User: The target is a recombinase family protein from Streptomyces, and the binder is a 91-residue minibinder.

Target sequence: MNEPMEERRVSRDSMVTELIPAIGYIRVNTARVFTDSEGQRKSIEQWAQRSGHLVVDWVEDILVSGEAGRNDLALEELLSRVQKGVAAVVAVDAAYRISRRVEAYRRWNERLVAAGGQLKWALD

Starting design: MTPEEQARRMLAIAREKAAKGGDDASDLINAIFPQSPGLIEELDAGIDIEAMKKLARSLSPSDRRLFLKLIRGLAGFSDRFEALLEALEAQ

Computed backbone of the complex, before any changes:
Amino acid sequence: MNEPMEERRVSRDSMVTELIPAIGYIRVNTARVFTDSEGQRKSIEQWAQRSGHLVVDWVEDILVSGEAGRNDLALEELLSRVQKGVAAVVAVDAAYRISRRVEAYRRWNERLVAAGGQLKWALD
Amino acid sequence: MTPEEQARRMLAIAREKAAKGGDDASDLINAIFPQSPGLIEELDAGIDIEAMKKLARSLSPSDRRLFLKLIRGLAGFSDRFEALLEALEAQ
Repeated sequence: MNEPMEERRVSRDSMVTELIPAIGYIRVNTARVFTDSEGQRKSIEQWAQRSGHLVVDWVEDILVSGEAGRNDLALEELLSRVQKGVAAVVAVDAAYRISRRVEAYRRWNERLVAAGGQLKWALD
Repeated sequence: MTPEEQARRMLAIAREKAAKGGDDASDLINAIFPQSPGLIEELDAGIDIEAMKKLARSLSPSDRRLFLKLIRGLAGFSDRFEALLEALEAQ
């Protein structure tokens, strides 16, 4: 039950909640794939529940030792799905999942915004 | 710009964003990038921990909470931001 529905829109909407679609992005390494993946999914889903979002899609980036650059492919797929209208919100558990380098994070975030998207951090 | 001036500019942008209703760290930090391109990168490169500790002590309680929230959100980007966070939380 969503109390903030307050009622403020009772007269027009019989459906209580219009959840905002989001794409969850998960980044794990092969040494701890199951544990890392479950924790990130839980964090993003809990964030979605408390913030009025619904995770409608997932992009999972599995880093394998020696495969630097695979992260780029998953991040490009994220942008593509936003451009195609799958969702306007991308959620990660923490900012560093996008990049541990602030300039790379900024550049990707700018491209996301240019595509009409927005990045949120679940463990904010 | 000095590290203190960089941090004050970052804080000013964040305060304005928070006043419009979004105080999640992601919203605040993502608002900084377009309004002052390069600011966060320069702050990262030139972190002066003692200057930042002094700044934090001079802030109002609400501004200090906001500053800590920003640094906590940035901590994953570099050892320098992580070290700064640790120093700020220790005082």

How does this design sit on the target?

Advisor: Every complex here is a computed model, and every binding outcome a prediction rather than a measurement. The binder leans mainly on its second helix. There, Ala25, Ser26 and Ile29 gather around target Trp121, the backbone at Ala25 and Ser26 hydrogen-bonds to target Asp124, and Asp27 forms a salt bridge with target Lys120. Binder Asn30 hydrogen-bonds to target Tyr105 and the Leu119 backbone, while binder Phe33 covers target Val102, Tyr105 and Arg106.

From the third helix, binder Ile40 and Glu41 meet target Val102, with Glu41 also forming a salt bridge to target Arg106. Binder Phe77, in a loop, rests against target Ala95, Arg100, Val102 and Tyr105.

User: What does the replacement p.Phe33His do to the binder?

Advisor: The modelled interface deteriorates sharply. Phenylalanine spans target Val102, Tyr105 and Arg106, whereas the histidine variant has no reliable placement. Losing nonpolar surface may matter in this sequence context, but there are no new contacts to confirm that.

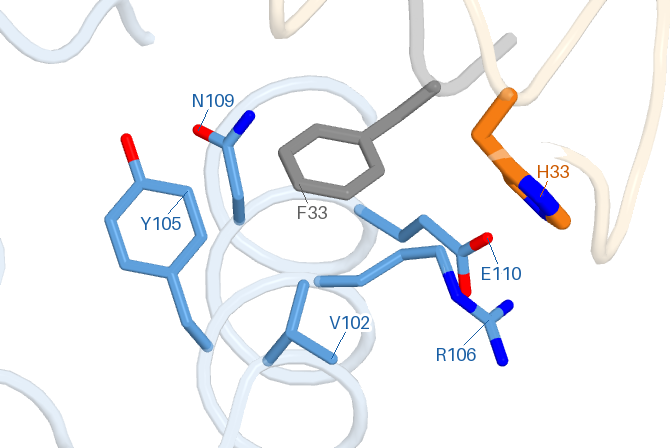
Binder p.Phe33His beside target Val102, Tyr105 and Arg106, with the old side chain gray, the new one orange and target residues blue. These views use one predicted model apiece and draw its polar contacts as dashes; some don't hold up in repeat predictions, and the text doesn't count them.

User: And p.Phe77Tyr?

Advisor: It is predicted to be severely damaging, and the binder no longer docks convincingly. Tyrosine adds only a hydroxyl, so the site by target Ala95, Val102 and Tyr105 may lack the room or the hydrogen-bond partner that this group needs.

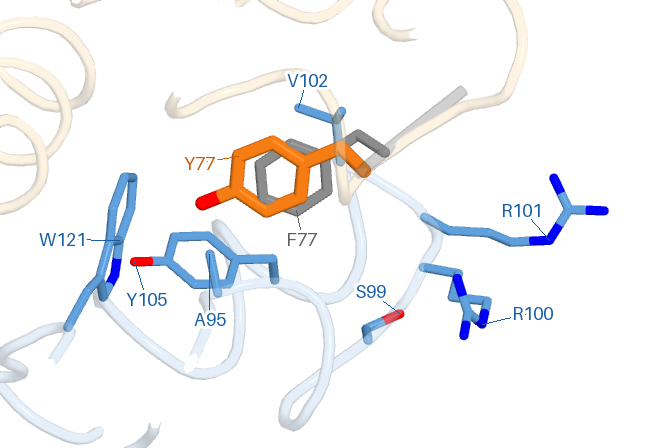
Binder p.Phe77Tyr among target Ala95, Arg100, Val102 and Tyr105.

User: How does p.Ile29Asn fare?

Advisor: The modelled interface deteriorates. Asparagine still lies against target Trp121, but a polar amide probably suits that ring less well than a hydrocarbon does. Elsewhere, binder Asn30 gains a hydrogen bond to target Asn109 and binder Phe77 reaches target Tyr96, while binder Glu41 loses its salt bridge to target Arg106.

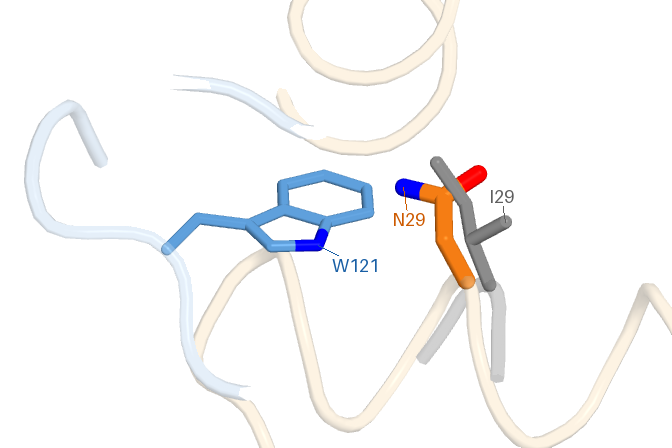
Binder p.Ile29Asn next to target Trp121.

User: What about p.Asp24Ser?

Advisor: It is predicted to be tolerated, with no real change. Binder Asp24 sits in a loop near the like charge of target Asp124, and serine offers a hydrogen bond instead. That looks attractive but brings no gain, so the starting design remains the running best.

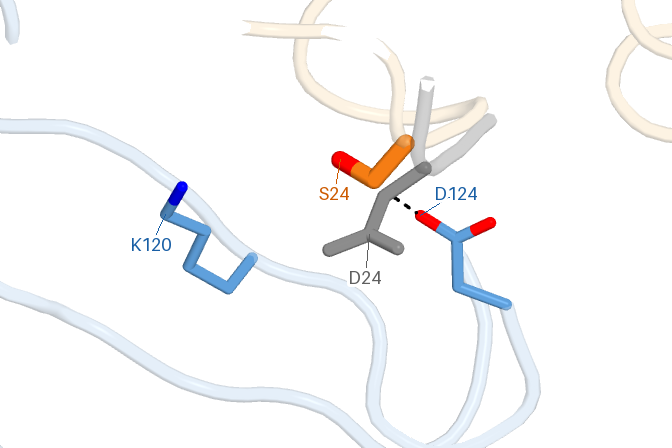
Binder p.Asp24Ser near target Lys120 and Asp124.

User: What happens with p.Ser26Phe and p.Ile29Phe together?

Advisor: The modelled interface deteriorates badly. The original residues fit against target Trp121, with Ser26 also touching target Lys120, and the variant finds no dependable pose. The large rings may crowd this patch, though the trial cannot assign blame to either.

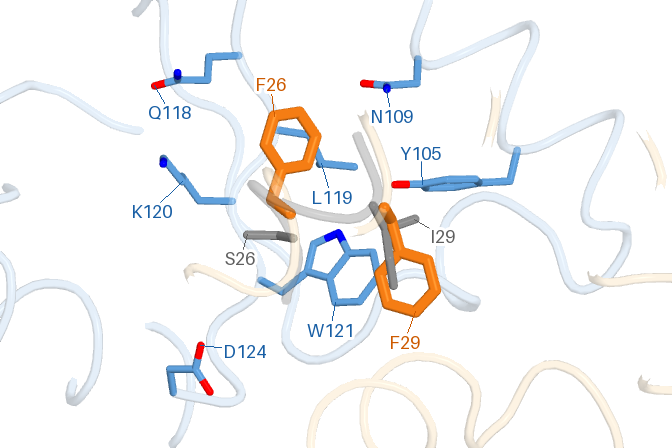
Binder p.Ser26Phe and p.Ile29Phe with target Lys120, Trp121 and Asp124.

User: And p.Asp24His with p.Glu41Ile?

Advisor: The pair is predicted to be damaging. Histidine touches target Asp124 without the former charge repulsion. Isoleucine keeps contact with target Val102 and Glu103 but cannot form the salt bridge to Arg106. That loss is a plausible cause, although neither replacement is tested alone.

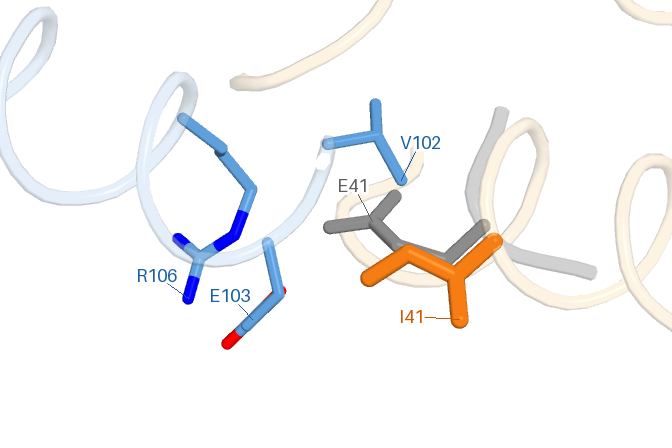
Binder p.Glu41Ile beside target Val102, Glu103 and Arg106.

User: What comes of p.Asp24Lys with p.Asp44Val?

Advisor: The modelled interface holds about level. Lysine rests on target Asp124 and hydrogen-bonds to its backbone. Valine, in the third helix, grazes target Val102, where aspartate has no lasting contact. Neither replacement is carried forward.

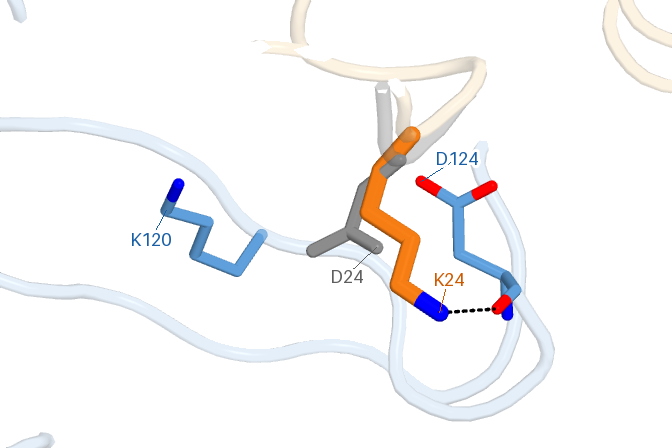
Binder p.Asp24Lys near target Lys120 and Asp124.

User: How about p.Ser26Trp and p.Ile29Gly?

Advisor: They are predicted to be highly damaging, leaving no trustworthy pose. Tryptophan may overfill the space beside target Lys120 and Trp121, while glycine removes the side chain that meets Trp121 and tends to loosen helices. Either could contribute.

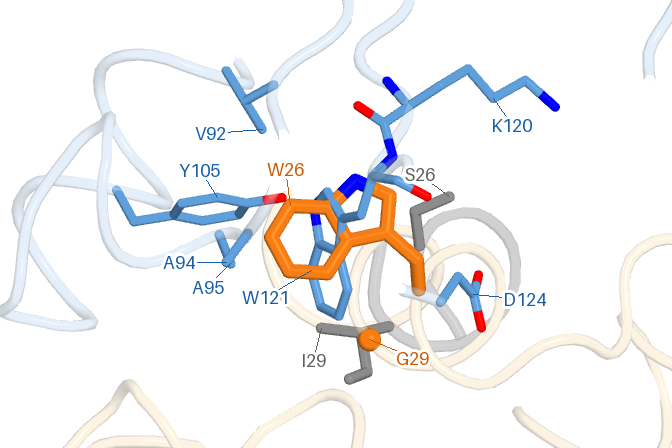
Binder p.Ser26Trp and p.Ile29Gly, laid onto the earlier design's pose, with target Lys120, Trp121 and Asp124.

User: What does p.Ile29Val do?

Advisor: The modelled interface improves, and this becomes the running best. Valine touches target Trp121 just as isoleucine does, so the contacts alone do not explain the gain. Perhaps a slightly smaller side chain that stays nonpolar fits the ring more comfortably.

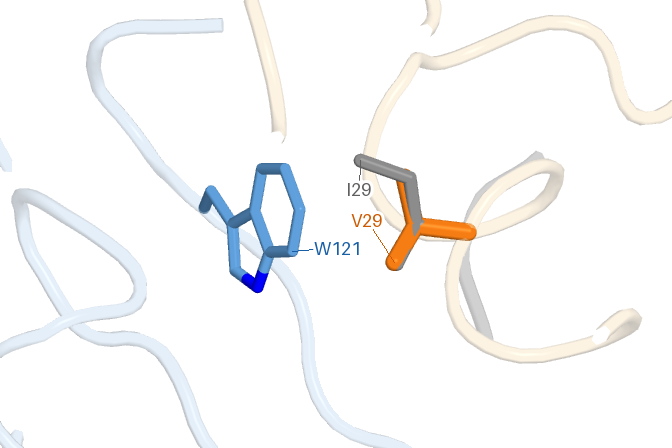
Binder p.Ile29Val next to target Trp121.

User: With Val29 in place, what about p.Phe33His and p.Ala45Arg?

Advisor: This combination is predicted to be damaging. Histidine keeps the contact with target Arg106 but gives up Val102 and Tyr105, which may account for the decline. Binder position 45 makes no consistent target contact as either alanine or arginine.

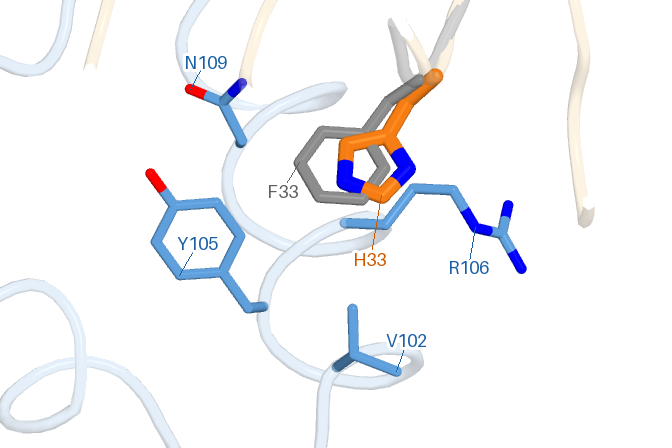
Binder p.Phe33His with target Val102, Tyr105 and Arg106.

User: And p.Ile40Val with p.Phe77Tyr?

Advisor: The modelled interface deteriorates steeply. Both original residues press on target Val102, and the variant cannot be placed with confidence. The earlier tyrosine trial makes the hydroxyl a suspect, though shortening binder Ile40 could add to the harm.

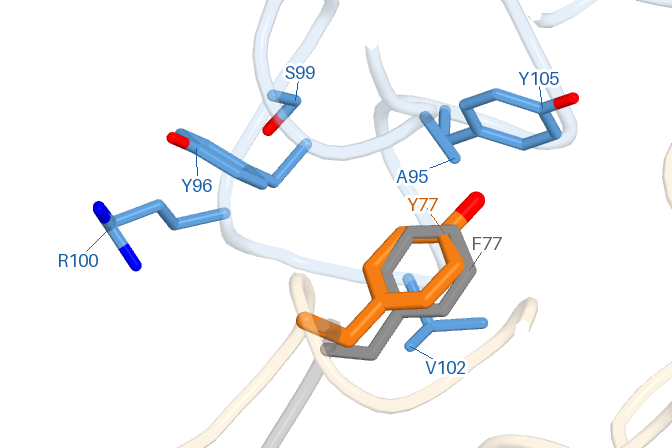
Binder p.Phe77Tyr beside target Ala95, Val102 and Tyr105.

User: What about p.Phe33His with p.Pro34Ala?

Advisor: The pair is predicted to be advantageous, and both join Val29 in the running best. Histidine lets go of target Val102 but keeps Tyr105 and Arg106, and binder Glu41 gains packing against target Arg106. Binder position 34 has no stable target contact before or after. Proline lacks the backbone hydrogen that helices use for bonding, so alanine may let the second helix seat histidine differently. That is an inference, since p.Pro34Ala is not tested alone.

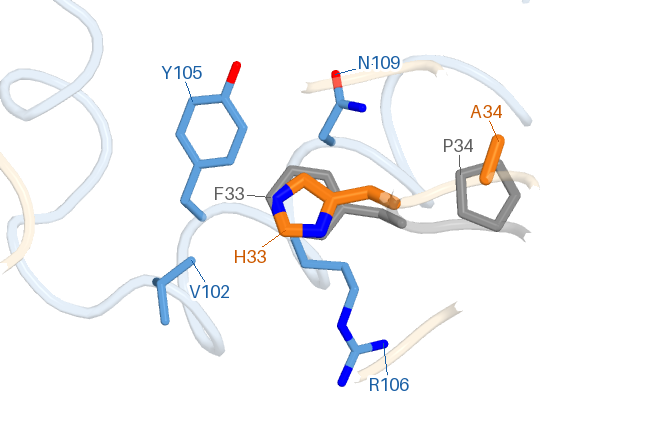
Binder p.Phe33His and p.Pro34Ala near target Val102, Tyr105 and Arg106.

User: How do p.Ile40Tyr and p.Phe77Tyr fare?

Advisor: The modelled interface deteriorates greatly. Binder Tyr40 only brushes target Val102, against which isoleucine sits firmly. Binder Tyr77 retains target Ala95, Val102 and Tyr105 and adds Arg100, so touching more residues is no guarantee of a better fit. The looser contact at position 40 and the hydroxyl at 77 may both be costly.

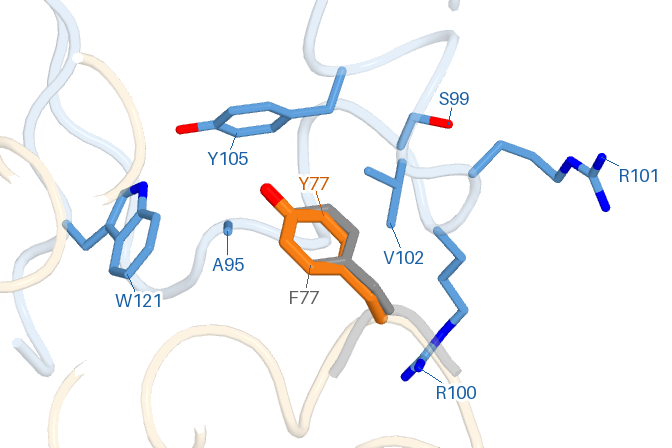
Binder p.Phe77Tyr among target Ala95, Arg100, Val102 and Tyr105.

User: What follows from p.Pro37Arg and p.Glu41Phe?

Advisor: They are predicted to be very damaging, with no credible docking. In the running best, binder Pro37, in a loop, and Glu41 both lie against target Arg106. Removing the salt bridge while bringing a positive charge near that arginine could make the patch unfavorable.

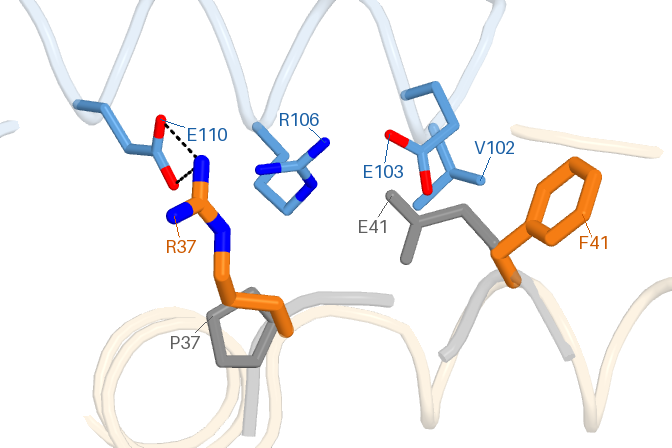
Binder p.Glu41Phe and p.Pro37Arg with target Val102, Glu103, Arg106 and Glu110.

User: And p.Asn30Val?

Advisor: The modelled interface deteriorates drastically, and the binder's placement becomes uncertain. Asparagine hydrogen-bonds to target Tyr105 and the Leu119 backbone, which a valine side chain cannot do. As this is a lone replacement, it suggests that those bonds help anchor the helix.

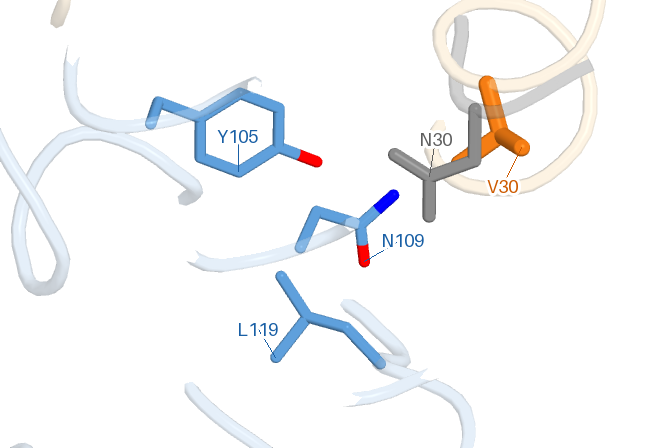
Binder p.Asn30Val beside target Tyr105, Asn109 and Leu119.

User: What about p.Ser26Thr with p.Val29Glu?

Advisor: The combination is predicted to be strongly damaging. Both original residues contact target Trp121, and no reliable pose emerges without them. Glutamate would put a charge against the ring, and threonine adds a branch where space may be tight, but their effects cannot be separated.

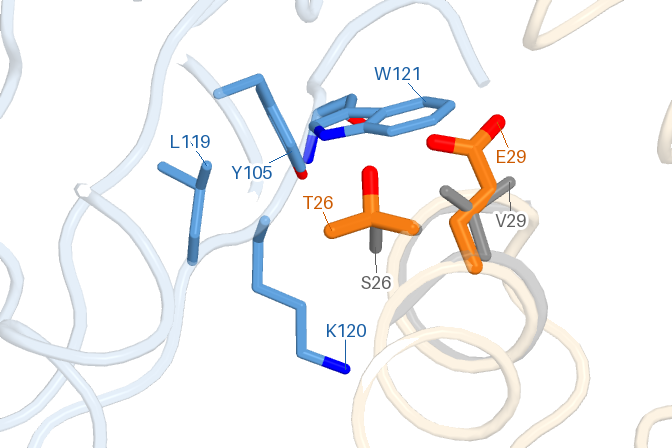
Binder p.Ser26Thr and p.Val29Glu, laid onto the earlier design's pose, with target Lys120 and Trp121.

User: How do p.Asp44Gln and p.Phe77Met turn out?

Advisor: The modelled interface improves, and both enter the running best. Glutamine skims target Val102 much as aspartate does. Methionine keeps target Ala95, Val102 and Tyr105, adds Tyr96, and gains a backbone-to-backbone hydrogen bond with Val102. Its flexible nonpolar chain may let the loop settle closer, though the gain belongs to the pair.

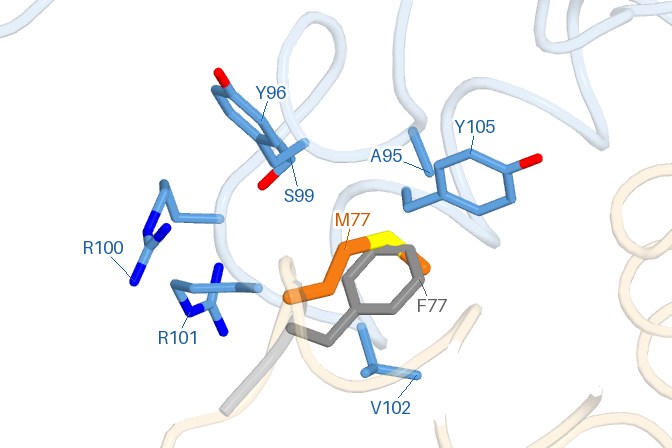
Binder p.Phe77Met among target Ala95, Tyr96, Val102 and Tyr105.

User: And p.Phe81Tyr?

Advisor: It is predicted to be tolerated, but brings no advantage and is not kept. Neither residue at this position in the sixth helix holds a steady contact with the target. Binder Met77 gains target Trp121 and loses Tyr96, while binder Glu41 slips off target Val102.

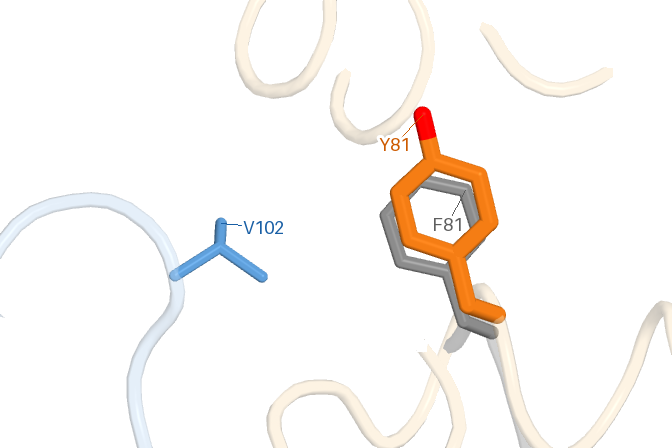
Binder p.Phe81Tyr with target Val102.

User: Which design is best overall?

Advisor: It is the one carrying p.Ile29Val, p.Phe33His, p.Pro34Ala, p.Asp44Gln and p.Phe77Met. Its modelled interface improves greatly on the starting design's and is predicted with confidence.

Final design: MTPEEQARRMLAIAREKAAKGGDDASDLVNAIHAQSPGLIEELQAGIDIEAMKKLARSLSPSDRRLFLKLIRGLAGMSDRFEALLEALEAQ

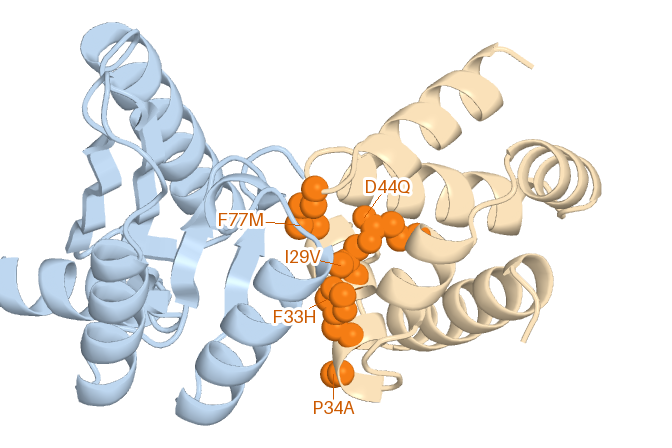
The whole final complex, with the target pale blue, the binder pale orange and the side chains that differ from the start as orange spheres.

User: So what does this target want from a binder?

Advisor: Around target Trp121, the predictions favor compact side chains: binder Ala25, Ser26 and a small nonpolar residue at 29, where valine does best of those tried. Polar links flank them, from the binder backbone to target Asp124, from binder Asp27 to target Lys120, and from binder Asn30 to target Tyr105 and Leu119.

Around target Val102 and Tyr105, they favor nonpolar packing from binder Ile40 and from position 77, where methionine does well alongside Gln44. Target Arg106 appears to want an acidic partner at binder position 41. Position 33 takes phenylalanine, or histidine when accompanied by Ala34, while position 24 accepts varied side chains without evident benefit.

The predictions disfavor tyrosine at binder position 77, asparagine at 29 and valine in place of Asn30. They also go against paired replacements that enlarge Ser26 while making position 29 bulky, charged or glycine, and against those that remove the salt bridge to target Arg106.